# Tuning a nanobody against a ribonuclease P protein

The nanobody covers a helix near the C-terminus of its target, along with the tail that follows and a few neighbouring residues. This surface mixes acidic, polar and hydrophobic side chains. The target is the ribonuclease P protein component from the Patescibacteria group, possibly one domain of it.

Target sequence: MIPKDKRLISKKDFSRVFSKGRIFHGRGLSAKICRNSLEFSRFGLVISTKVSKKAVLRNKARRRLRSIVGRLLPSIKGNQDVAILARKEVLDMTFEQIETSTIHLLEKVGLLKSGDQP

Starting nanobody: QVQLQESGGGLVQAGGSLRLSCKASGIILSTLQVTWYRQAPGKERELVALISIEGITITVDSVKGRFTISRDNVQNTVYLEMNNLKPEDTAVYYCNAFDPTIFQQYWGQGTQVTVSS

Folding the sequences together gives this model.
Amino acid sequence: MIPKDKRLISKKDFSRVFSKGRIFHGRGLSAKICRNSLEFSRFGLVISTKVSKKAVLRNKARRRLRSIVGRLLPSIKGNQDVAILARKEVLDMTFEQIETSTIHLLEKVGLLKSGDQP
Amino acid sequence: QVQLQESGGGLVQAGGSLRLSCKASGIILSTLQVTWYRQAPGKERELVALISIEGITITVDSVKGRFTISRDNVQNTVYLEMNNLKPEDTAVYYCNAFDPTIFQQYWGQGTQVTVSS
């Protein structure tokens, strides 16, 4: 799960990320990213009705993405507001396909840090 | 033909060490994102460690400081060095290679790790 203080929630913050953010594309997912003034990064998960009109499918995809991002938080750099946008393809992906694609997207945007200590 | 072969599993006492290998043929691991997953009986498969395409390594909190992932490009092999093993590390360990350019995953057959107290 993503802690509440690391969720992108307010309409103002979402609007800023969508209007000013840079966009990066991966398989099934895109990320819009915009710098914030916090020590940590915040995540918003966007699964619109264009992905599916069935709320149960959208909620399943949201839960999977929230779980994946939540587990990766220790390995993610701070100072960024990130909107992760799901595309329809995400509904046909396995959990591991979504997970590995998310990790690659985070690397592509420059958000991964080595969390390992010797 | 693409094949991933895990090896190095076995039975070990708590506090012991094992080194798992994931050797590839038919693909070049240095160009791929490689992930070790594990699955304990009755549980869902979970990510343990990964090495990204650019070489960033990540381990999950439960094994941080005990497990190390590394890559040997000459041998086309990815390793998971597991130290200070605990009974809760008992699982089948799987190697996963992901090529984002063609959106293709490859899986090994798994290697059993059993840690006795």

All structures and binding effects here are computed predictions, not measurements. Numbering runs sequentially along each chain, without an antibody scheme. Every mutation is in the nanobody, and each trial is compared with the parent sequence, the leading design at that point.

## Trial 1

Problem: What does Gln33 to Tyr do in CDR1?

Solution: Computed binding goes down. Gln33 hydrogen-bonds to the backbone of target Thr100 and rests against target Ile103. Tyrosine keeps Ile103, reaches the target's His104 and hydrogen-bonds to its Glu107, but gives up the backbone bond, which may matter more than these gains. Gln33 stays.

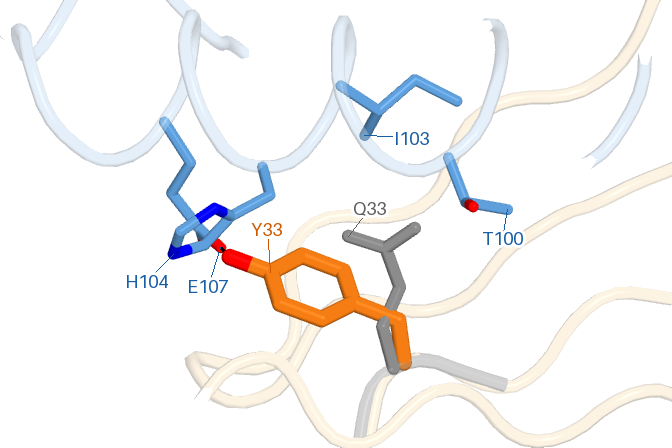
Gln33 to Tyr near target Thr100, Ile103, His104 and Glu107, with the old side chain gray, the new one orange and the target's residues blue. Here and below, any dashes link polar atoms that lie close in one sampled model; some don't hold up in repeat predictions, and the text doesn't count them.

## Trial 2

Problem: How does Ser52 to Lys, in CDR2, fare?

Solution: It is predicted to be highly damaging. Ser52 hydrogen-bonds to target Glu107, and with lysine no reliable binding arrangement emerges. A positive charge might suit glutamate, but the long side chain probably lacks room. The mutation is dropped.

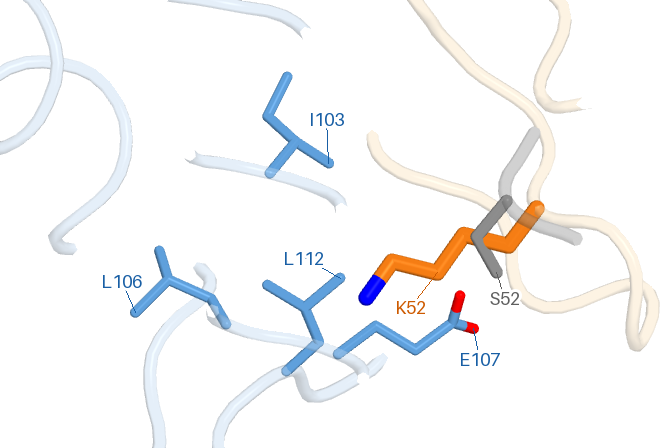
Ser52 to Lys, overlaid on the parent pose, with target Ile103, Leu106, Glu107 and Leu112.

## Trial 3

Problem: What about Ser52 to Asp?

Solution: This is expected to reduce affinity sharply, and the nanobody's placement becomes uncertain. Aspartate is short, but it replaces the hydroxyl that bonds to target Glu107 with a negative charge that likely repels it. Ser52 remains.

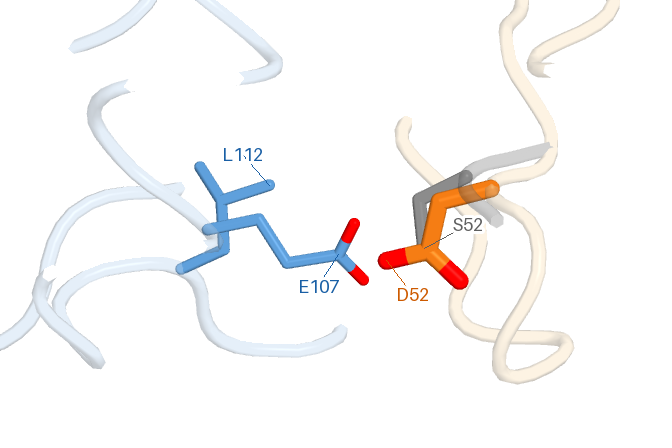
Ser52 to Asp, overlaid on the parent pose, with target Glu107 and Leu112.

## Trial 4

Problem: What happens when Gln33 to Arg in CDR1 joins Ser52 to Thr and Gly55 to Asp in CDR2?

Solution: The set is predicted to be tolerated, with little net change. Like glutamine, Arg33 touches target Ile103 and bonds to the backbone of target Thr100, and it adds a salt bridge to target Glu107. Thr52 leans on that glutamate without serine's hydrogen bond, while Asp55 loses glycine's faint contact with it. Gains and losses may cancel, and none of the mutations is kept.

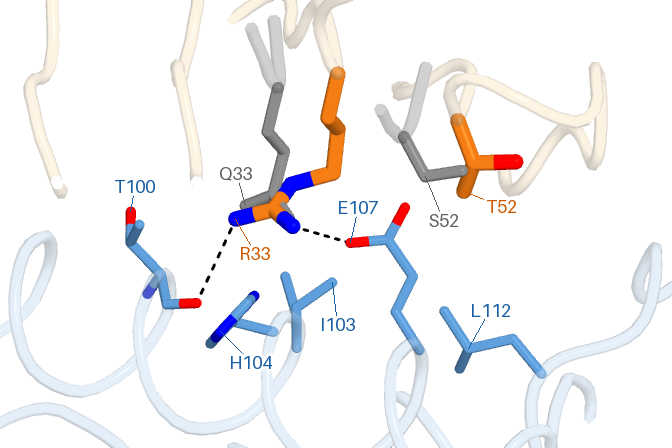
Gln33 to Arg and Ser52 to Thr, with target Thr100, Ile103, His104, Glu107 and Leu112.

## Trial 5

Problem: What follows from Ser52 to Gly in CDR2, with Phe98 to Leu and Pro100 to Asn in CDR3?

Solution: Computed binding falls steeply, leaving no trustworthy model of the complex. In the parent, Ser52 bonds to target Glu107, Phe98 covers the target's Thr100, Ser101 and His104, and Pro100 also meets His104. A hydroxyl and two rings disappear together, so no single loss can be blamed. The parent stands.

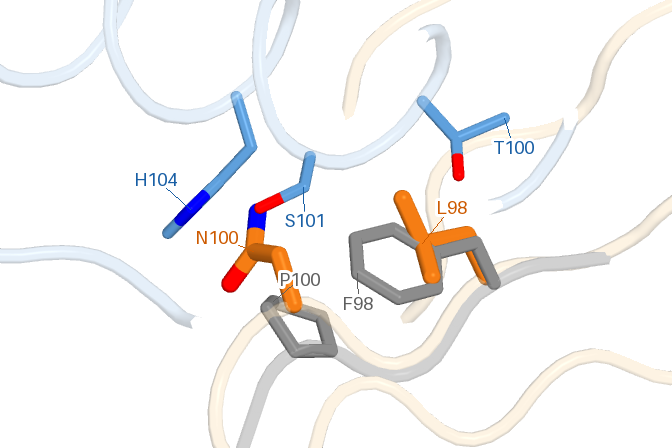
Phe98 to Leu and Pro100 to Asn, overlaid on the parent pose, with target Thr100, Ser101 and His104.

## Trial 6

Problem: What is the effect of Thr57 to Arg in CDR2?

Solution: It is predicted to boost binding. Threonine's hydrogen bond to target Asp116 gives way to a bond between the backbones of Arg57 and target Gly115, and the nanobody's Ile56 gains contact with target Lys113. No salt bridge appears, so the benefit may come from a better fit against the tail. This variant becomes the parent sequence.

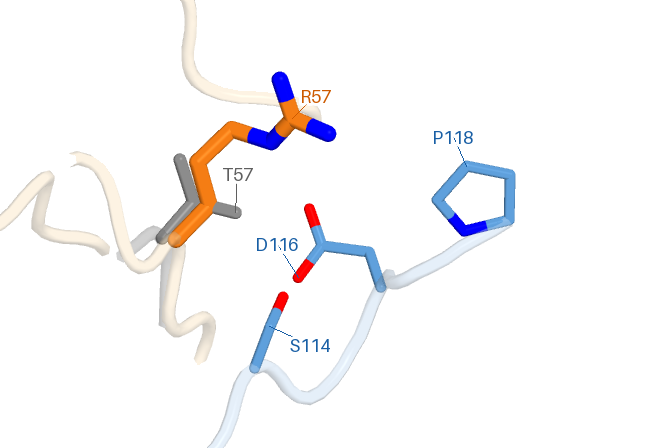
Thr57 to Arg, with target Ser114, Asp116 and Pro118.

## Trial 7

Problem: How do Leu50 to Asn and Ile56 to Thr in CDR2 combine with Phe98 to Gln in CDR3?

Solution: Together they are predicted to destabilize the complex severely, and no dependable pose is found. In the parent, Leu50 sits against target Ile103, Ile56 against the target's Leu112, Lys113 and Ser114, and Phe98 against the helix. Making all three polar probably strips away too much hydrophobic contact. The set is discarded.

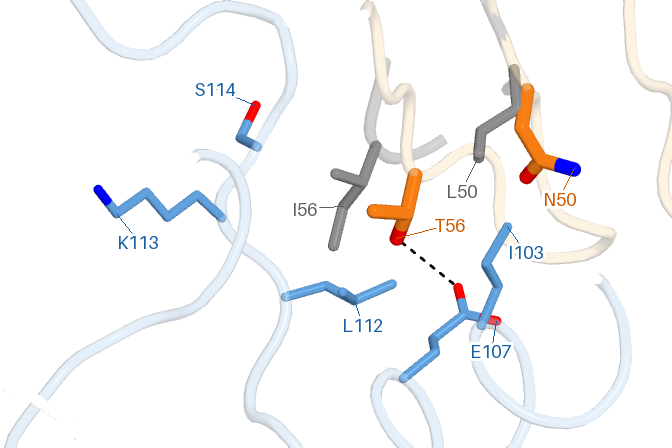
Ile56 to Thr and Leu50 to Asn, with target Ile103, Glu107, Leu112, Lys113 and Ser114.

## Trial 8

Problem: What does Leu50 to Arg do alone in CDR2?

Solution: It is expected to reduce affinity greatly, and the nanobody no longer docks convincingly. Leucine gives target Ile103 a nonpolar partner, a role that a long, charged arginine likely cannot fill. Leu50 is retained.

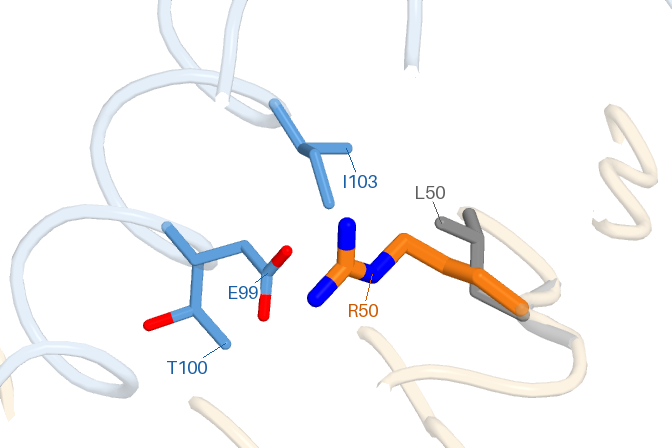
Leu50 to Arg, overlaid on the parent pose, with target Glu99, Thr100 and Ile103.

## Trial 9

Problem: How does the complex respond to Phe103 to Leu in CDR3?

Solution: Computed binding drops a long way. The phenylalanine spans the target's Gly26 and Arg27, whereas leucine reaches only Arg27. The nanobody's Gln105 also loses its bond to the backbone of target Glu96. The broad, flat ring may steady this end of CDR3, and it stays.

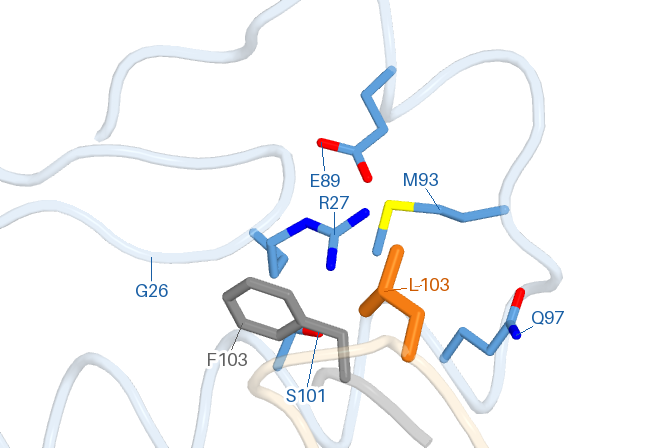
Phe103 to Leu, with target Gly26, Arg27, Glu89, Met93, Gln97 and Ser101.

## Trial 10

Problem: What comes of Ser52 to His in CDR2?

Solution: The mutation is predicted to diminish binding drastically, with no credible pose to inspect. Histidine could in principle take over serine's hydrogen bond to target Glu107, but its ring, like lysine's chain, is probably too bulky. The parent is unchanged.

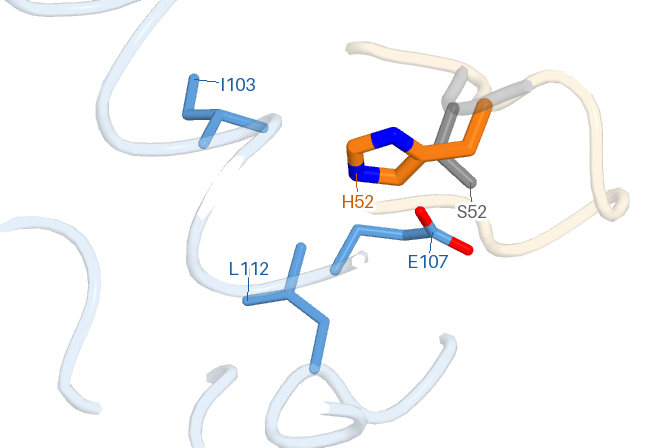
Ser52 to His, with target Ile103, Glu107 and Leu112.

## Trial 11

Problem: What does Ile56 to Thr do by itself in CDR2?

Solution: It is predicted to be very damaging. Isoleucine lies along the target's Leu112, Lys113 and Ser114, while the smaller, more polar threonine keeps only Leu112. The nanobody's Glu54 also loses its backbone bond to target Glu107. Arg57 on the same loop gains a salt bridge to target Asp116, which apparently cannot compensate. Ile56 stays.

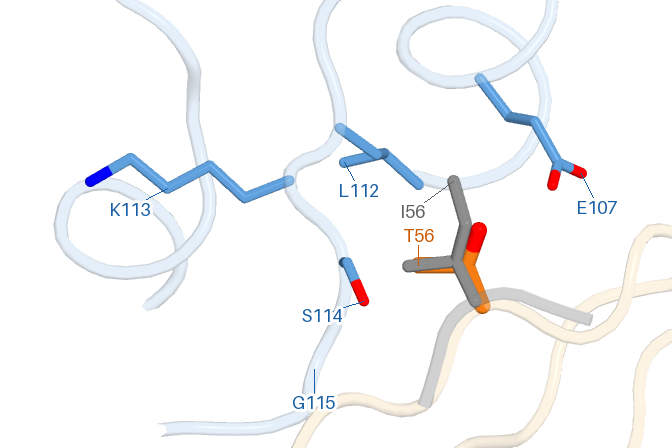
Ile56 to Thr, with target Glu107, Leu112, Lys113, Ser114 and Gly115.

## Trial 12

Problem: What does the charge reversal Glu54 to Lys do in CDR2?

Solution: It is predicted to be advantageous. Glu54 touches target Glu107 and bonds to it through the backbone, but also brings a negative charge close to it. Lysine preserves both contacts without that repulsion, which likely explains the gain, even though the nanobody's Arg57 loses its bond to target Gly115. Lys54 joins Arg57 in the parent sequence.

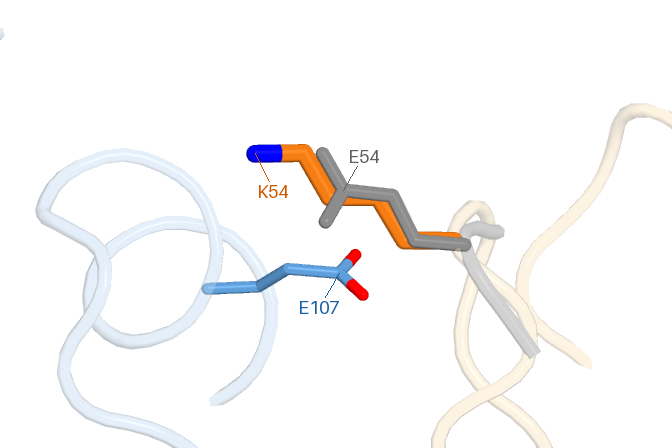
Glu54 to Lys, with target Glu107.

## Trial 13

Problem: What results from Lys54 to His and Gly55 to Phe in CDR2, plus Phe103 to Arg in CDR3?

Solution: The combination is predicted to destabilize the complex markedly. Lys54 and, faintly, Gly55 touch target Glu107 in the parent, while Phe103 holds target Arg27. The nanobody now shifts, and none of the replacements makes lasting contact. Arginine facing arginine may contribute, but the effects cannot be separated. All three are dropped.

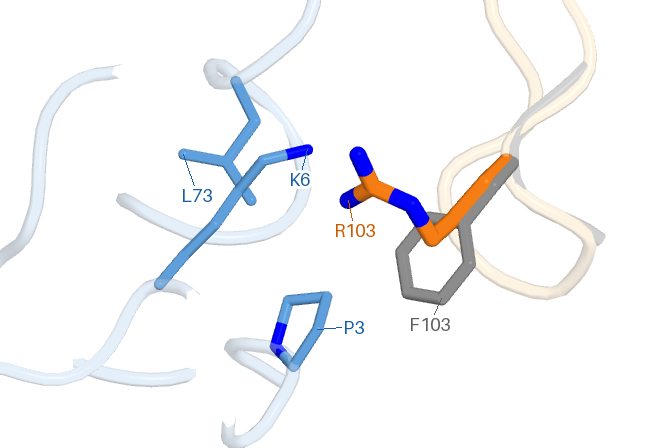
Phe103 to Arg, with the earlier nanobody overlaid on the new pose, near target Pro3, Lys6 and Leu73.

## Trial 14

Problem: How do Leu29 to Lys in CDR1, Ser52 to Thr in CDR2 and Gln105 to Thr in CDR3 fare together?

Solution: They are expected to enhance affinity. Thr52 keeps the hydrogen bond to target Glu107 and adds close contact, and the nanobody's Gln33 now reaches target His104. Position 29 stays off the interface. Thr105 only grazes the target, giving up glutamine's bonds to target Thr100 and the backbone of target Glu96. Thr52 is a plausible contributor, but no mutation here is tested alone. All three enter the parent sequence.

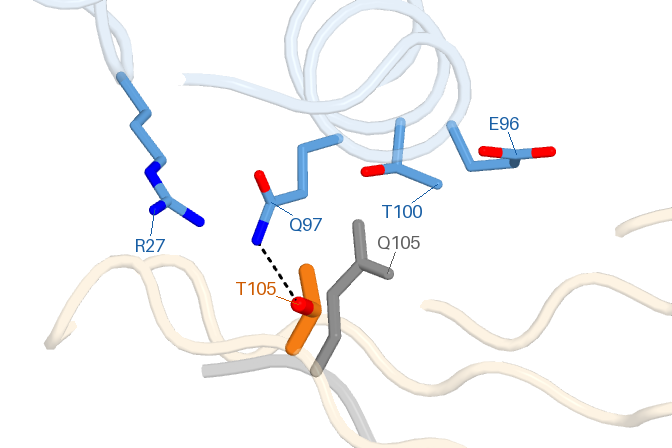
Gln105 to Thr, with target Arg27, Glu96, Gln97 and Thr100.

## Trial 15

Problem: What does Lys54 to Arg do in CDR2?

Solution: Computed binding stays about level. Arginine makes the same backbone bond and close contact with target Glu107, suggesting that either positive side chain serves. Lys54 is kept.

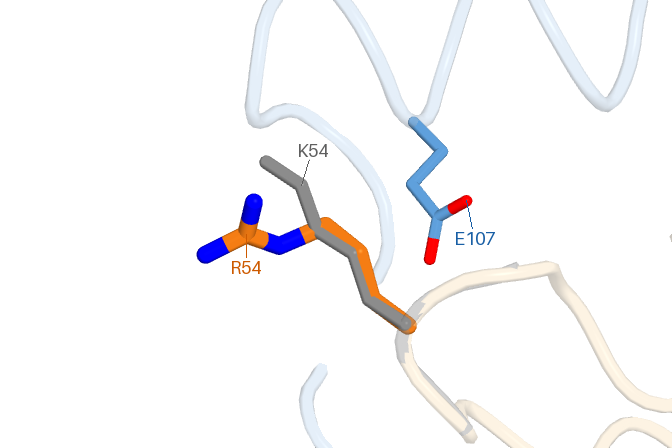
Lys54 to Arg, with target Glu107.

## Trial 16

Problem: What happens with Thr52 to Ile and Ile58 to Val in CDR2, alongside Pro100 to Phe in CDR3?

Solution: Computed binding goes down heavily, and the pose becomes unreliable. Ile52 lacks the hydroxyl that bonds to target Glu107, Val58 shortens a side chain resting on the target's Ser75 and Leu112, and Phe100 adds bulk where proline meets target His104. Any of these could be responsible, and none is adopted.

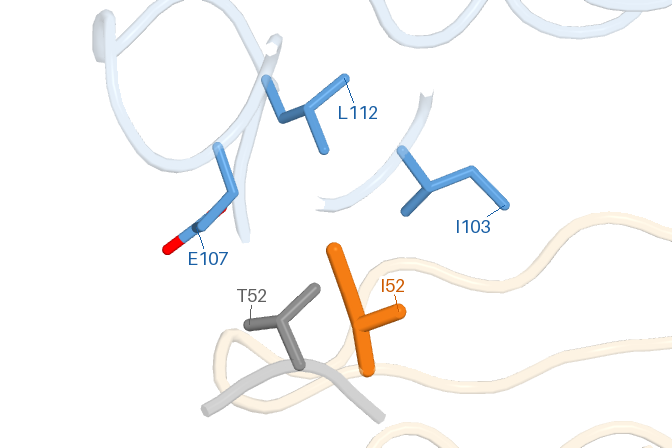
Thr52 to Ile, with target Ile103, Glu107 and Leu112.

## Trial 17

Problem: What is the effect of Gly55 to Tyr in CDR2, with Asn96 to Ser and Pro100 to Trp in CDR3?

Solution: The set is predicted to diminish binding strongly. Tyr55, like glycine, merely brushes target Glu107, and Ser96 loses asparagine's slight contact with target Thr100. Trp100 still meets target His104, but the nanobody's Gln33 no longer does. These modest changes do not explain so large a drop. The parent stands.

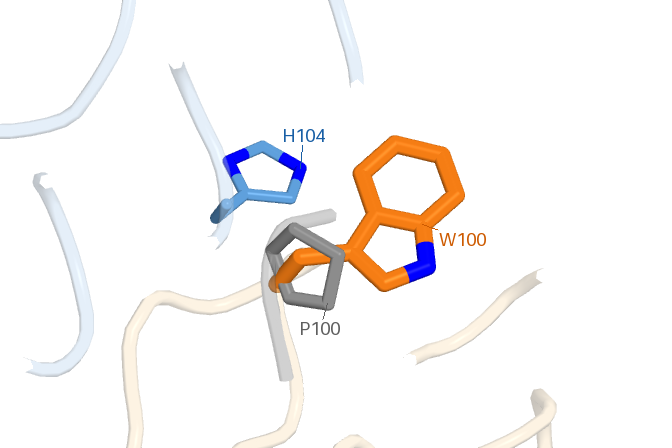
Pro100 to Trp, with target His104.

## What this target wants

The best design comes from trial 14 and carries Leu29 to Lys, Ser52 to Thr, Glu54 to Lys, Thr57 to Arg and Gln105 to Thr. Its predicted binding is far better than the starting nanobody's, and its interface is modelled with confidence.

Final nanobody: QVQLQESGGGLVQAGGSLRLSCKASGIIKSTLQVTWYRQAPGKERELVALITIKGIRITVDSVKGRFTISRDNVQNTVYLEMNNLKPEDTAVYYCNAFDPTIFQTYWGQGTQVTVSS

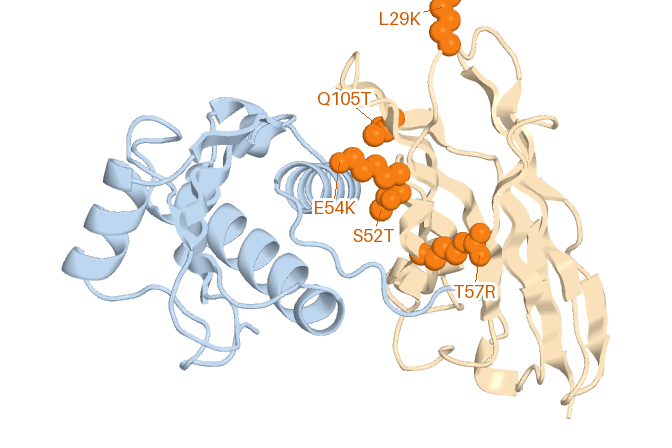
The final complex, with the target pale blue, the nanobody pale orange and the side chains that differ from the start as orange spheres.

Around target Glu107, the predictions favor a small hydroxyl side chain at nanobody position 52 and lysine or arginine at 54, with the backbone of residues 53 and 54 also bonding to the glutamate. They favor Arg57 near the target's tail, and a flexible hydrogen-bond donor such as glutamine at 33 for the backbone of target Thr100.

Hydrophobic nanobody residues carry much of the rest: Leu50 against target Ile103, Ile56 and Ile58 against target Leu112, Phe98 and Pro100 against target His104, and the Phe103 ring against target Gly26 and Arg27. Of these, positions 58, 98 and 100 are changed only in combinations, so their needs are less certain. The untested framework residues Tyr37, Leu47 and Trp107 cover the target's Glu96 and Glu99, while framework Lys64 pairs with target Asp116.

The predictions argue against bulk or charge at nanobody position 52, an acid at 54, tyrosine at 33, and polar or smaller replacements for Leu50, Ile56 and Phe103.